The target is a helix-hairpin-helix domain-containing protein from Microvirga.

Target sequence: MGLDDPFPIEKCSGRVRGAILAEFQGRCPTIREVASISDAQWLTVPNIGPTTLEELRSMTHPVPNGESRPNPTGMPDGELLSRLNRLQRELNIIVGEIRARFSAGISKKNQPR

Starting antibody Fv, numbered sequentially along each chain: VH: QVQLQESGPGLVKPSETLSLTCTVSGFSVSGYYLHWVRQAPGKGLEWLGVITSRGRTAYNTPFTSRLTISVDTSKNQFSLKLSSVTAADTAVYYCARGEFRVLNHWGQGTLVTVSS VL: EIVLTQSPDFQSVTPKEKVTITCRASQSVGYALHWYQQKPDQSPKLLIKHASILESGIPSRFSGSGSGTDFTLTINSLEAEDAATYYCQQSDSSPPTFGQGTKLEIK

The predicted pose of the binder on its target:
Amino acid sequence: MGLDDPFPIEKCSGRVRGAILAEFQGRCPTIREVASISDAQWLTVPNIGPTTLEELRSMTHPVPNGESRPNPTGMPDGELLSRLNRLQRELNIIVGEIRARFSAGISKKNQPR
Amino acid sequence: QVQLQESGPGLVKPSETLSLTCTVSGFSVSGYYLHWVRQAPGKGLEWLGVITSRGRTAYNTPFTSRLTISVDTSKNQFSLKLSSVTAADTAVYYCARGEFRVLNHWGQGTLVTVSS
Amino acid sequence: EIVLTQSPDFQSVTPKEKVTITCRASQSVGYALHWYQQKPDQSPKLLIKHASILESGIPSRFSGSGSGTDFTLTINSLEAEDAATYYCQQSDSSPPTFGQGTKLEIK
């Protein structure tokens, strides 16, 4: 899902969906809009508690790769491809840093943990 | 149609309390982010504070000791009180409704002059 | 407090030209950057929200871009009624803050 796509409000309970629509004045927000609202602001909304906020964050910020993650076999195709693209971007950043260091020598303090 | 309108005295004496009311139509004041913003003559915009959809207030730091924002649901109004005013508080005062802190509906503004 | 610095402070421009106004934040605000137009003796009007979302009723000649610390408002073909002061505003951190404004005049 892209940031400018509608937030998947149908996946929320009726209470949570109603609260989101009220805050966005009757319209369904984009994923970008939901992601751009701070935790503190969300927690001021009726029917939005810490547990609900974590759920909203999972719909706007996919679960981090690695330790906390869904089994890839169980992922929808679009989510799996999105995860792959994210990992590829992170890899390219690391490759770029390594290449920069080959020009200047690699310091031991720059070794990954 | 969503409308907001500021009202109150245009002239306030130093050390007194500036009191403004925002009357709204097309929506109920309960359940919305309701802001006050001001603009000194020839200057930029300054956010004063908000009352959130849950009724909590947050004020800009210089105003925390002097500013009160409140809601009157029976009159469909919200208000601003700024105590101990000086000439530096002379400004056009705007009320606004926001999607959180994105201010998408504004009143027309009212000039308040602080002068002896 | 996040400081927003706009550039330029003032610009005199010819109708139908492309105008670019920038806003730089003192720290990242993600996409939580919004643009307002204020015509003389009028209240501000929201143009662009969350960096690039055009508010309903705003002409398509207005667009926004950027994320993090660097943001741009673009008026693709300037019209006479676009003479106004333009403000950026961040909503990422309390208090919300505004840039100092960019005044556009038509010549």

Every structure and every verdict on binding here comes from computation, with no experimental measurement behind it.

## Variant 1: CDR-L1

What happens when light-chain Y31S + A32Y moves a tyrosine one place along the loop?

Result: The modelled interface deteriorates sharply, and the starting design remains the incumbent, the best so far. Light-chain Y31 rests against target L3 and R32, while light-chain A32 just grazes target S36. The variant cannot be placed reliably on the target, so the fault could be a lost ring, crowding by the new one, or both.

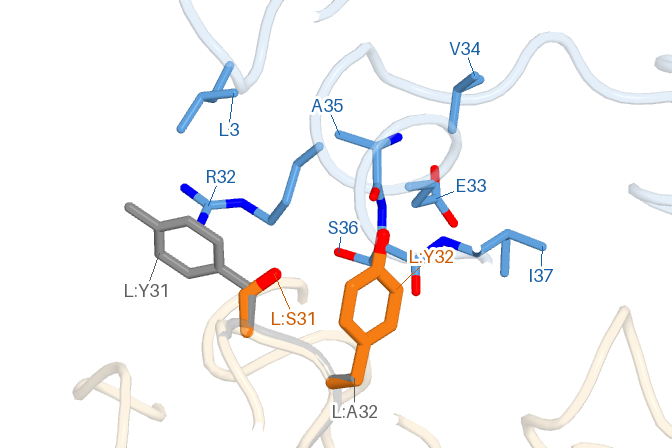
Light-chain Y31S + A32Y overlaid on the incumbent's pose near target L3, R32 and S36, with old side chains gray, new ones orange and target residues blue. Each close-up shows one of several predicted models, with close polar atoms joined by dashes; the description keeps to bonds found in a majority of the models.

## Variant 2: CDR-L1 and CDR-L2

How does the design fare with an acid in one loop and a ring in another, through light-chain Y31D + I53Y?

Result: The modelled interface deteriorates greatly, with no dependable pose. Both original side chains lie against target R32, with light-chain Y31 also reaching target L3 and light-chain I53 reaching target E33. Aspartate could in principle pair with arginine, but the existing fit may matter more than an added charge.

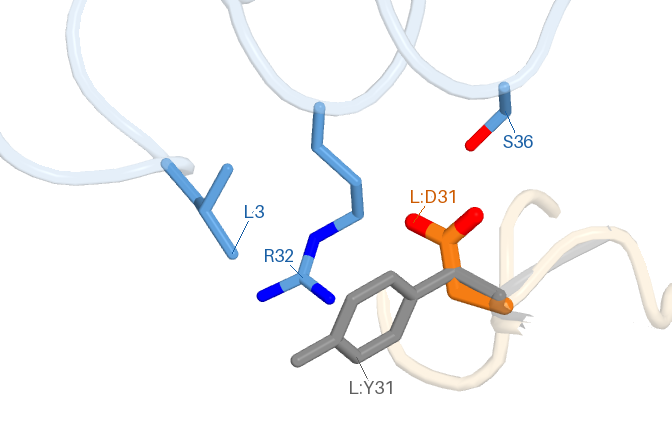
Light-chain Y31D overlaid on the incumbent's pose beside target L3, R32 and S36.

## Variant 3: An acid in CDR-L2

What does light-chain H50E do on its own?

Result: This one mutation makes the modelled interface much worse. Light-chain H50 sits against both R32 and E33 of the target. A glutamate might attract the first yet be repelled by the second, although the variant's pose is too uncertain to confirm this.

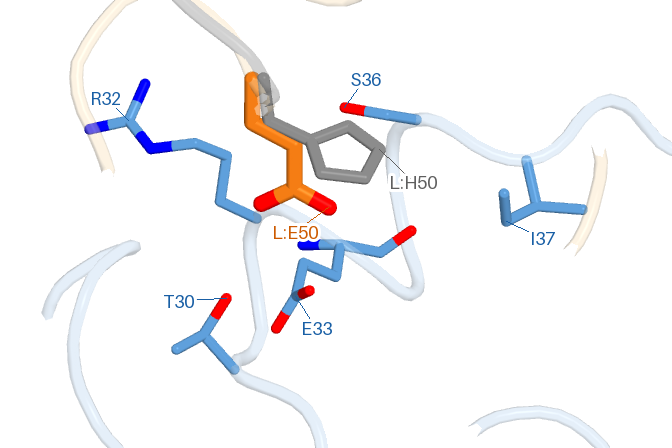
Light-chain H50E overlaid on the incumbent's pose near target R32, E33 and S36.

## Variant 4: Charge in CDR-H3

Does a more positive loop, made by heavy-chain G98R + E99K + N104L, suit this target?

Result: The modelled interface deteriorates severely, and no clear pose emerges. In the incumbent, all three positions adjoin target Q25, to which heavy-chain N104 hydrogen-bonds. Heavy-chain E99 also forms a salt bridge with target R27. Lysine would plausibly repel that arginine, and a leucine side chain cannot hydrogen-bond, but the individual effects are not separated.

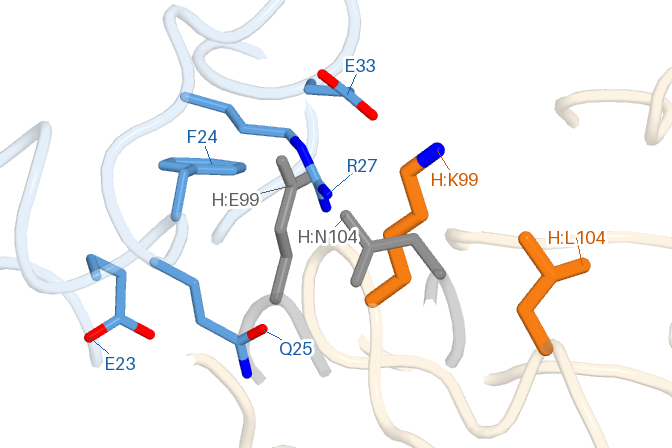
Heavy-chain E99K + N104L with target F24, Q25, R27 and E33.

## Variant 5: Hydroxyl groups

Heavy-chain Y32F + S53G + F100Y removes hydroxyls from CDR-H1 and CDR-H2 and adds one to CDR-H3. How much does that matter?

Result: A large deterioration of the modelled interface follows, leaving the pose unresolved. Heavy-chain Y32 only brushes the target, but heavy-chain S53 hydrogen-bonds to target E23, and heavy-chain F100 nestles among target E23, F24, I37, Q41, W42 and V45. Glycine cannot make the serine's side-chain bond, and that largely hydrophobic pocket may have no place for a hydroxyl.

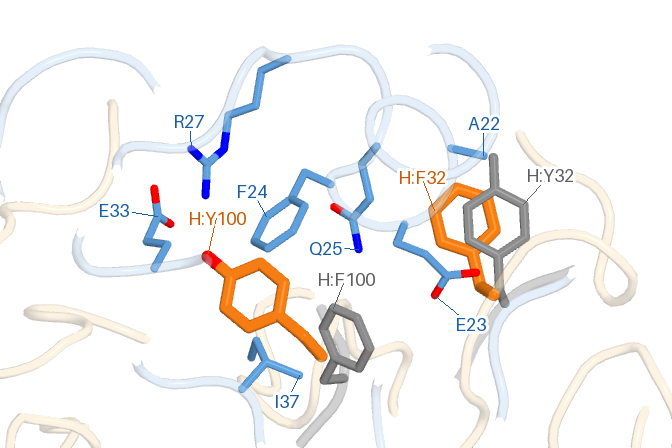
Heavy-chain Y32F + F100Y overlaid on the incumbent's pose near target E23, F24, Q25 and I37.

## Variant 6: CDR-H3 and CDR-L1

What comes of heavy-chain N104D + light-chain A32N?

Result: The modelled interface deteriorates steeply. Heavy-chain N104 hydrogen-bonds to target Q25, and aspartate would trade its donor group for a charge. Light-chain A32 skims target S36, where asparagine may be too large. Without a trustworthy pose, both explanations are conjecture.

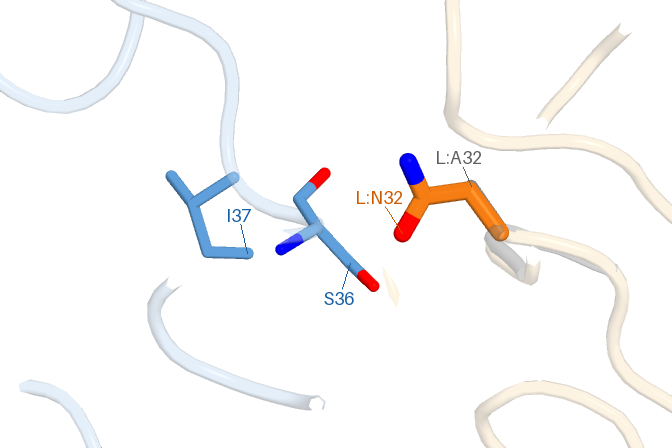
Light-chain A32N overlaid on the incumbent's pose beside target S36 and I37.

## Variant 7: Exchanging rings

How does heavy-chain Y32H + Y33H, in CDR-H1, perform together with light-chain H50L?

Result: The modelled interface deteriorates. The mutations replace heavy-chain Y33, which hydrogen-bonds to target T44, its lightly engaged neighbour Y32, and the light-chain histidine lying against target R32 and E33. Histidine may be too short to reach target T44, but the new contacts cannot be assigned with confidence.

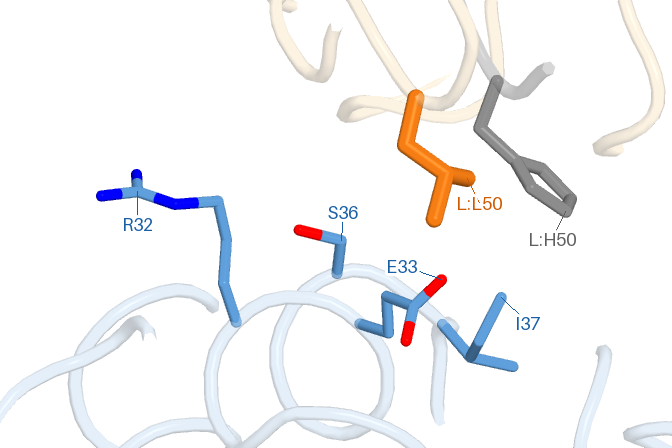
Light-chain H50L with target R32, E33, S36 and I37.

## Variant 8: A methyl group in CDR-L2

What is the effect of light-chain S52T?

Result: The modelled interface holds about level, so the incumbent stays. Serine hardly reaches target R32, whereas threonine hydrogen-bonds to it. Elsewhere, heavy-chain Y32 gains contact with target Q25, but heavy-chain R54 lets go of target L43 and T44, and heavy-chain E99 of target F24. The gains and losses may cancel.

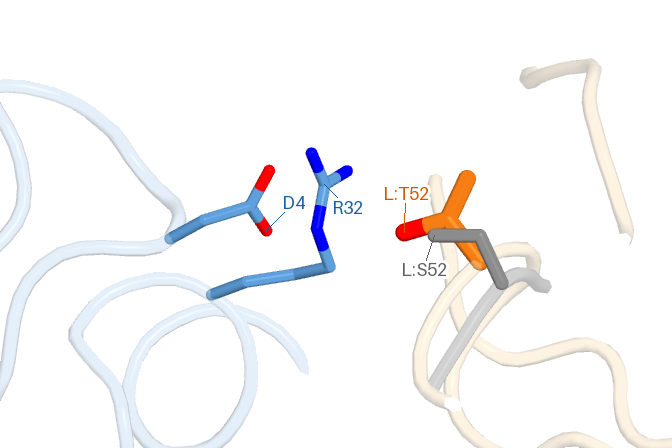
Light-chain S52T beside target D4 and R32.

## Variant 9: CDR-H2 and CDR-L2

What if that threonine has a partner, in heavy-chain R54F + light-chain S52T?

Result: The modelled interface improves, and both mutations pass into the new incumbent. Heavy-chain F54 gives up the arginine's hydrogen bond to the target L43 backbone and its contact with target T44, lying instead against target E23, V45 and P46. Light-chain T52 bonds to and leans on target R32.

The pose shifts, with heavy-chain Y33 switching its hydrogen bond from target T44 to E23 and light-chain H50 gaining one to target S36. Since light-chain S52T alone is neutral, heavy-chain R54F probably makes the difference, perhaps because a nonpolar side chain suits the surface around target P46.

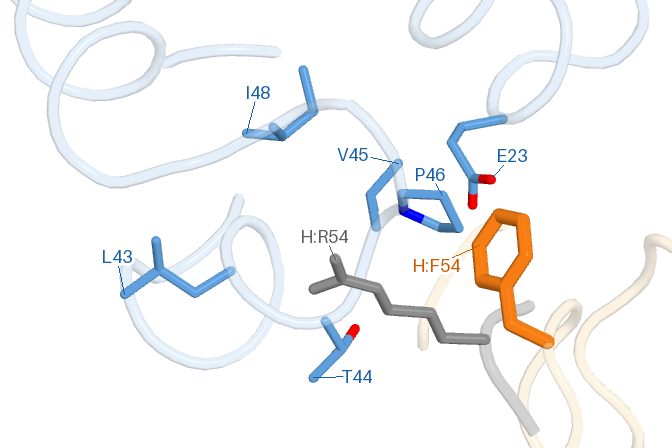
Heavy-chain R54F with target E23, L43, T44, V45 and P46.

## Variant 10: A base in CDR-H1

How does the target respond to heavy-chain Y33R?

Result: The modelled interface improves, making this variant the incumbent. Where tyrosine offers target E23 a hydrogen bond, arginine forms a salt bridge and also hydrogen-bonds to target T44. Its length and multiple donors appear to let it serve both partners. As the pose adjusts, CDR-H3 gains contact with target F24 and Q41, while heavy-chain S53 loses its bond to target E23.

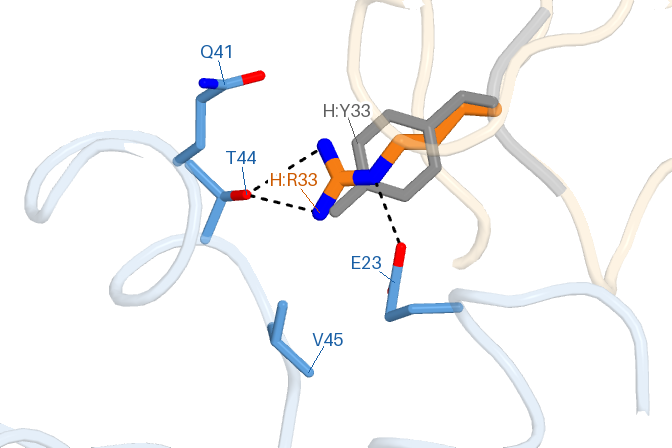
Heavy-chain Y33R near target E23, Q41 and T44, with the previous binder overlaid on the new pose.

## Variant 11: CDR-H2 and CDR-H3

What follows when heavy-chain S53R + F54A + R101F redistributes charge and bulk?

Result: The modelled interface improves, and all three mutations are carried forward. Heavy-chain S53 has no stable partner beforehand, whereas R53 lies against target A22 and E23 and forms a salt bridge with the latter. Heavy-chain A54 keeps the contact with target P46. Heavy-chain F101 still meets target Q41, though without the backbone hydrogen bond that R101 makes.

The pose moves, breaking the bonds from light-chain T52 to target R32 and from the light-chain S91 backbone to target Q41. The second salt bridge to target E23 is a plausible source of the gain, but no variant isolates it.

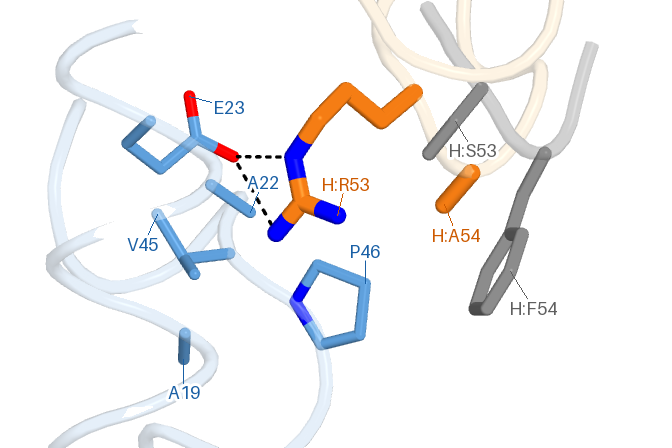
Heavy-chain S53R + F54A with target A19, A22, E23 and P46.

## Variant 12: CDR-H3 and CDR-L3

Where does heavy-chain R97H + F100I, combined with light-chain D92E, leave the design?

Result: The modelled interface deteriorates badly. Heavy-chain H97 loses the arginine's hold on target Q25, and in the altered pose heavy-chain E99 and N104 lose theirs too. Heavy-chain I100 stays in the pocket but no longer reaches target F24. New light-chain backbone bonds, including one from E92 to target S38, apparently cannot compensate.

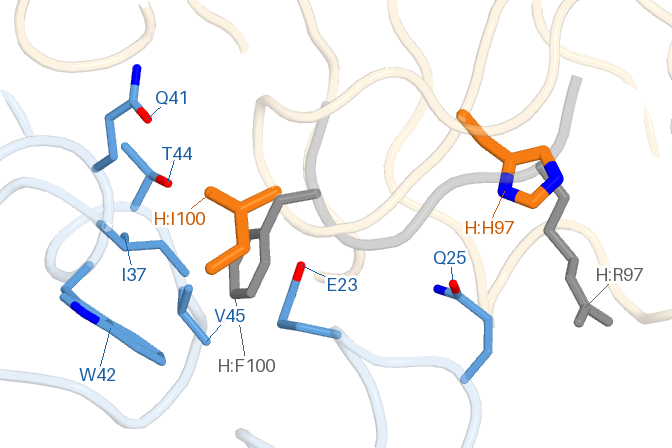
Heavy-chain R97H + F100I with target Q25, I37, W42 and V45.

## Variant 13: Leucine in CDR-H1

Does replacing a ring with a branched side chain, in heavy-chain Y32L, make a difference?

Result: The modelled interface is essentially as good as before, and the incumbent is kept. Leucine drops the tyrosine's contact with target Q25, and the hydrogen bonds to that residue from heavy-chain R97 and the G98 backbone also disappear. The contacts do not explain why this costs so little.

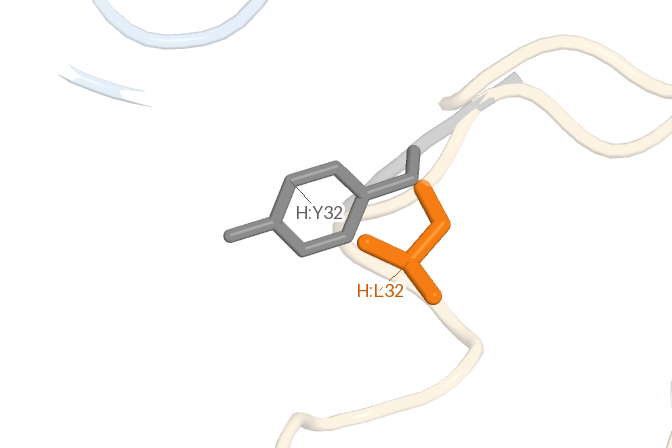
Heavy-chain Y32L with the incumbent overlaid on the new pose and no target residue near enough to draw.

## Variant 14: Neutral polar side chains

What do heavy-chain R33Q + H105T, in CDR-H1 and CDR-H3, bring about?

Result: There is a large deterioration in the modelled interface. Heavy-chain Q33 still hydrogen-bonds to target E23, but the salt bridge and the bond to target T44 are gone. Heavy-chain T105 loses only a glancing contact with target Q25, though heavy-chain R97 also loosens there. Losing the arginine seems the likelier cause, but the mutations are not tested separately.

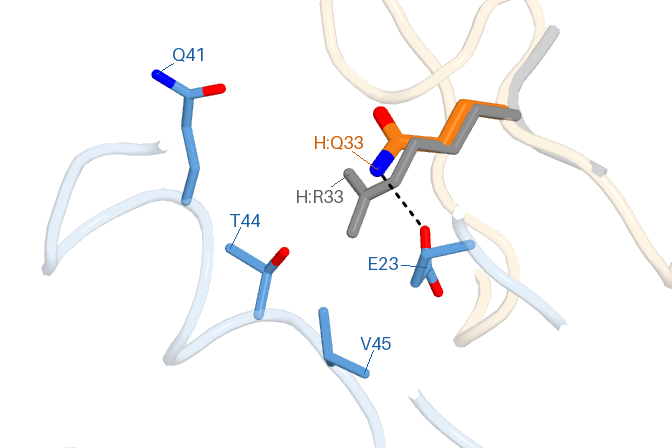
Heavy-chain R33Q with target E23, Q41, T44 and V45.

## Variant 15: Serine in CDR-H3

How does a small polar residue fare in heavy-chain F100S?

Result: The modelled interface deteriorates drastically, and no reliable pose remains. Phenylalanine fills the pocket lined by target F24, I37, W42 and V45, which serine would presumably leave mostly empty. As a lone mutation, this shows directly how much the prediction depends on that position.

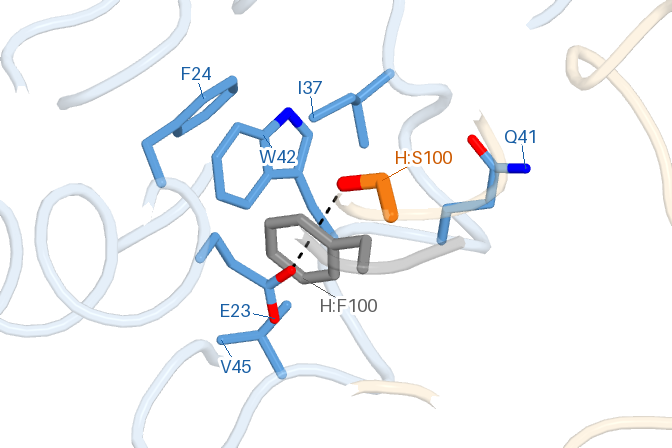
Heavy-chain F100S among target F24, I37, W42 and V45.

## Variant 16: Polar rings

What about heavy-chain A58Y + F100H, which puts polar rings in CDR-H2 and CDR-H3?

Result: The modelled interface falls far below the incumbent's, and the pose is uncertain. Heavy-chain A58 has no lasting target contact, so suspicion falls on the loss of heavy-chain F100 from its pocket. Histidine is probably too small and polar there, although the added tyrosine may contribute.

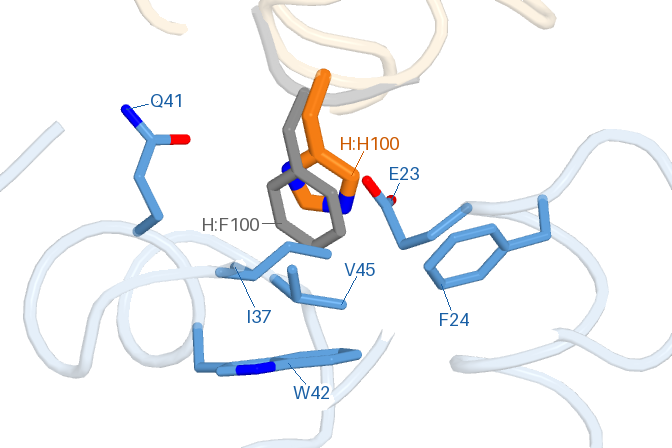
Heavy-chain F100H among target E23, F24, I37 and W42.

## Variant 17: CDR-H3, CDR-L1 and CDR-L2

How does heavy-chain G98T combine with light-chain A32G + I53N?

Result: The modelled interface deteriorates by a wide margin. Heavy-chain T98 loses the glycine's backbone bond to target Q25, and as the pose changes, heavy-chain R97 and E99 also leave that residue. Light-chain N53 trades contact with target R32 and E33 for a hydrogen bond to target D4, while light-chain position 32 still just grazes target S36. Disruption around target Q25 and the lost isoleucine surface may outweigh several new light-chain hydrogen bonds.

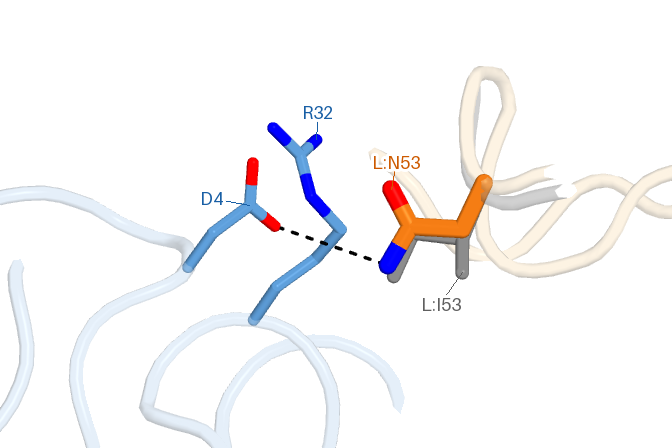
Light-chain I53N near target D4 and R32, with the incumbent overlaid on the new pose.

## Variant 18: Nonpolar side chains

What happens with heavy-chain A58L + F100M, in CDR-H2 and CDR-H3?

Result: The modelled interface deteriorates strongly. Heavy-chain L58, like alanine, finds no consistent partner. Heavy-chain M100 occupies the pocket but misses target F24 and Q41, suggesting that a flexible hydrophobic chain cannot stand in for a broad, flat ring.

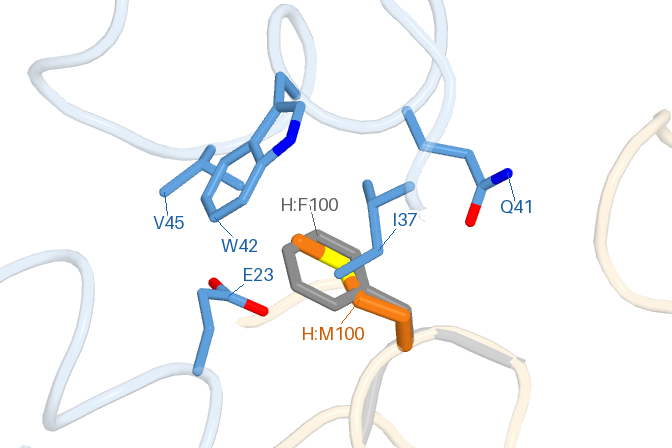
Heavy-chain F100M near target I37, Q41, W42 and V45, with the incumbent overlaid on the new pose.

## The final incumbent

Variant 11 is the best design overall, with a confidently modelled interface that is far better than the starting one. It carries heavy-chain Y33R + S53R + R54A + R101F and light-chain S52T.

Final sequence: VH: QVQLQESGPGLVKPSETLSLTCTVSGFSVSGYRLHWVRQAPGKGLEWLGVITRAGRTAYNTPFTSRLTISVDTSKNQFSLKLSSVTAADTAVYYCARGEFFVLNHWGQGTLVTVSS VL: EIVLTQSPDFQSVTPKEKVTITCRASQSVGYALHWYQQKPDQSPKLLIKHATILESGIPSRFSGSGSGTDFTLTINSLEAEDAATYYCQQSDSSPPTFGQGTKLEIK

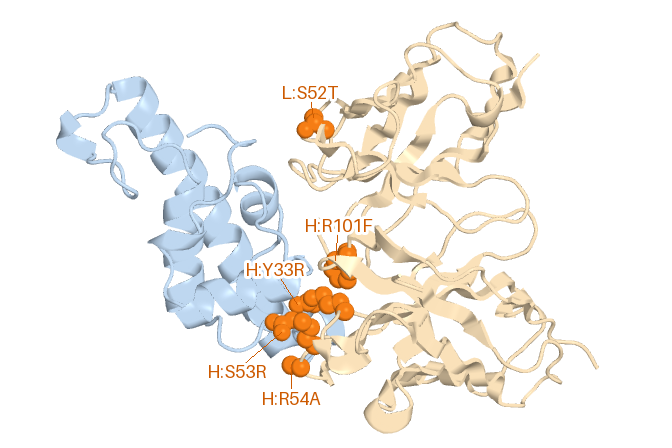
The whole final complex, with the target pale blue, the binder pale orange and side chains that differ from the start as orange spheres.

## What this target wants

The predictions favor phenylalanine at heavy-chain 100, in the pocket formed by target F24, I37, W42 and V45. They also favor positive charge at target E23, supplied by arginine at heavy-chain 33 and probably at 53. Heavy-chain 54 appears to suit a nonpolar residue against target P46, and it need not be large.

Around target Q25 and R27, the favored designs retain heavy-chain R97, G98, E99 and N104, although these are changed only in combinations. Against target R32 and its neighbours, they keep light-chain Y31, H50 and I53. Heavy-chain 32 and light-chain 52 each tolerate the single substitution tried.

The predictions argue against replacing the pocket phenylalanine or placing glutamate at light-chain 50 beside target E33. Less directly, they also discourage neutralizing heavy-chain R33 and reworking several of the CDR-H3 residues around target Q25 at once.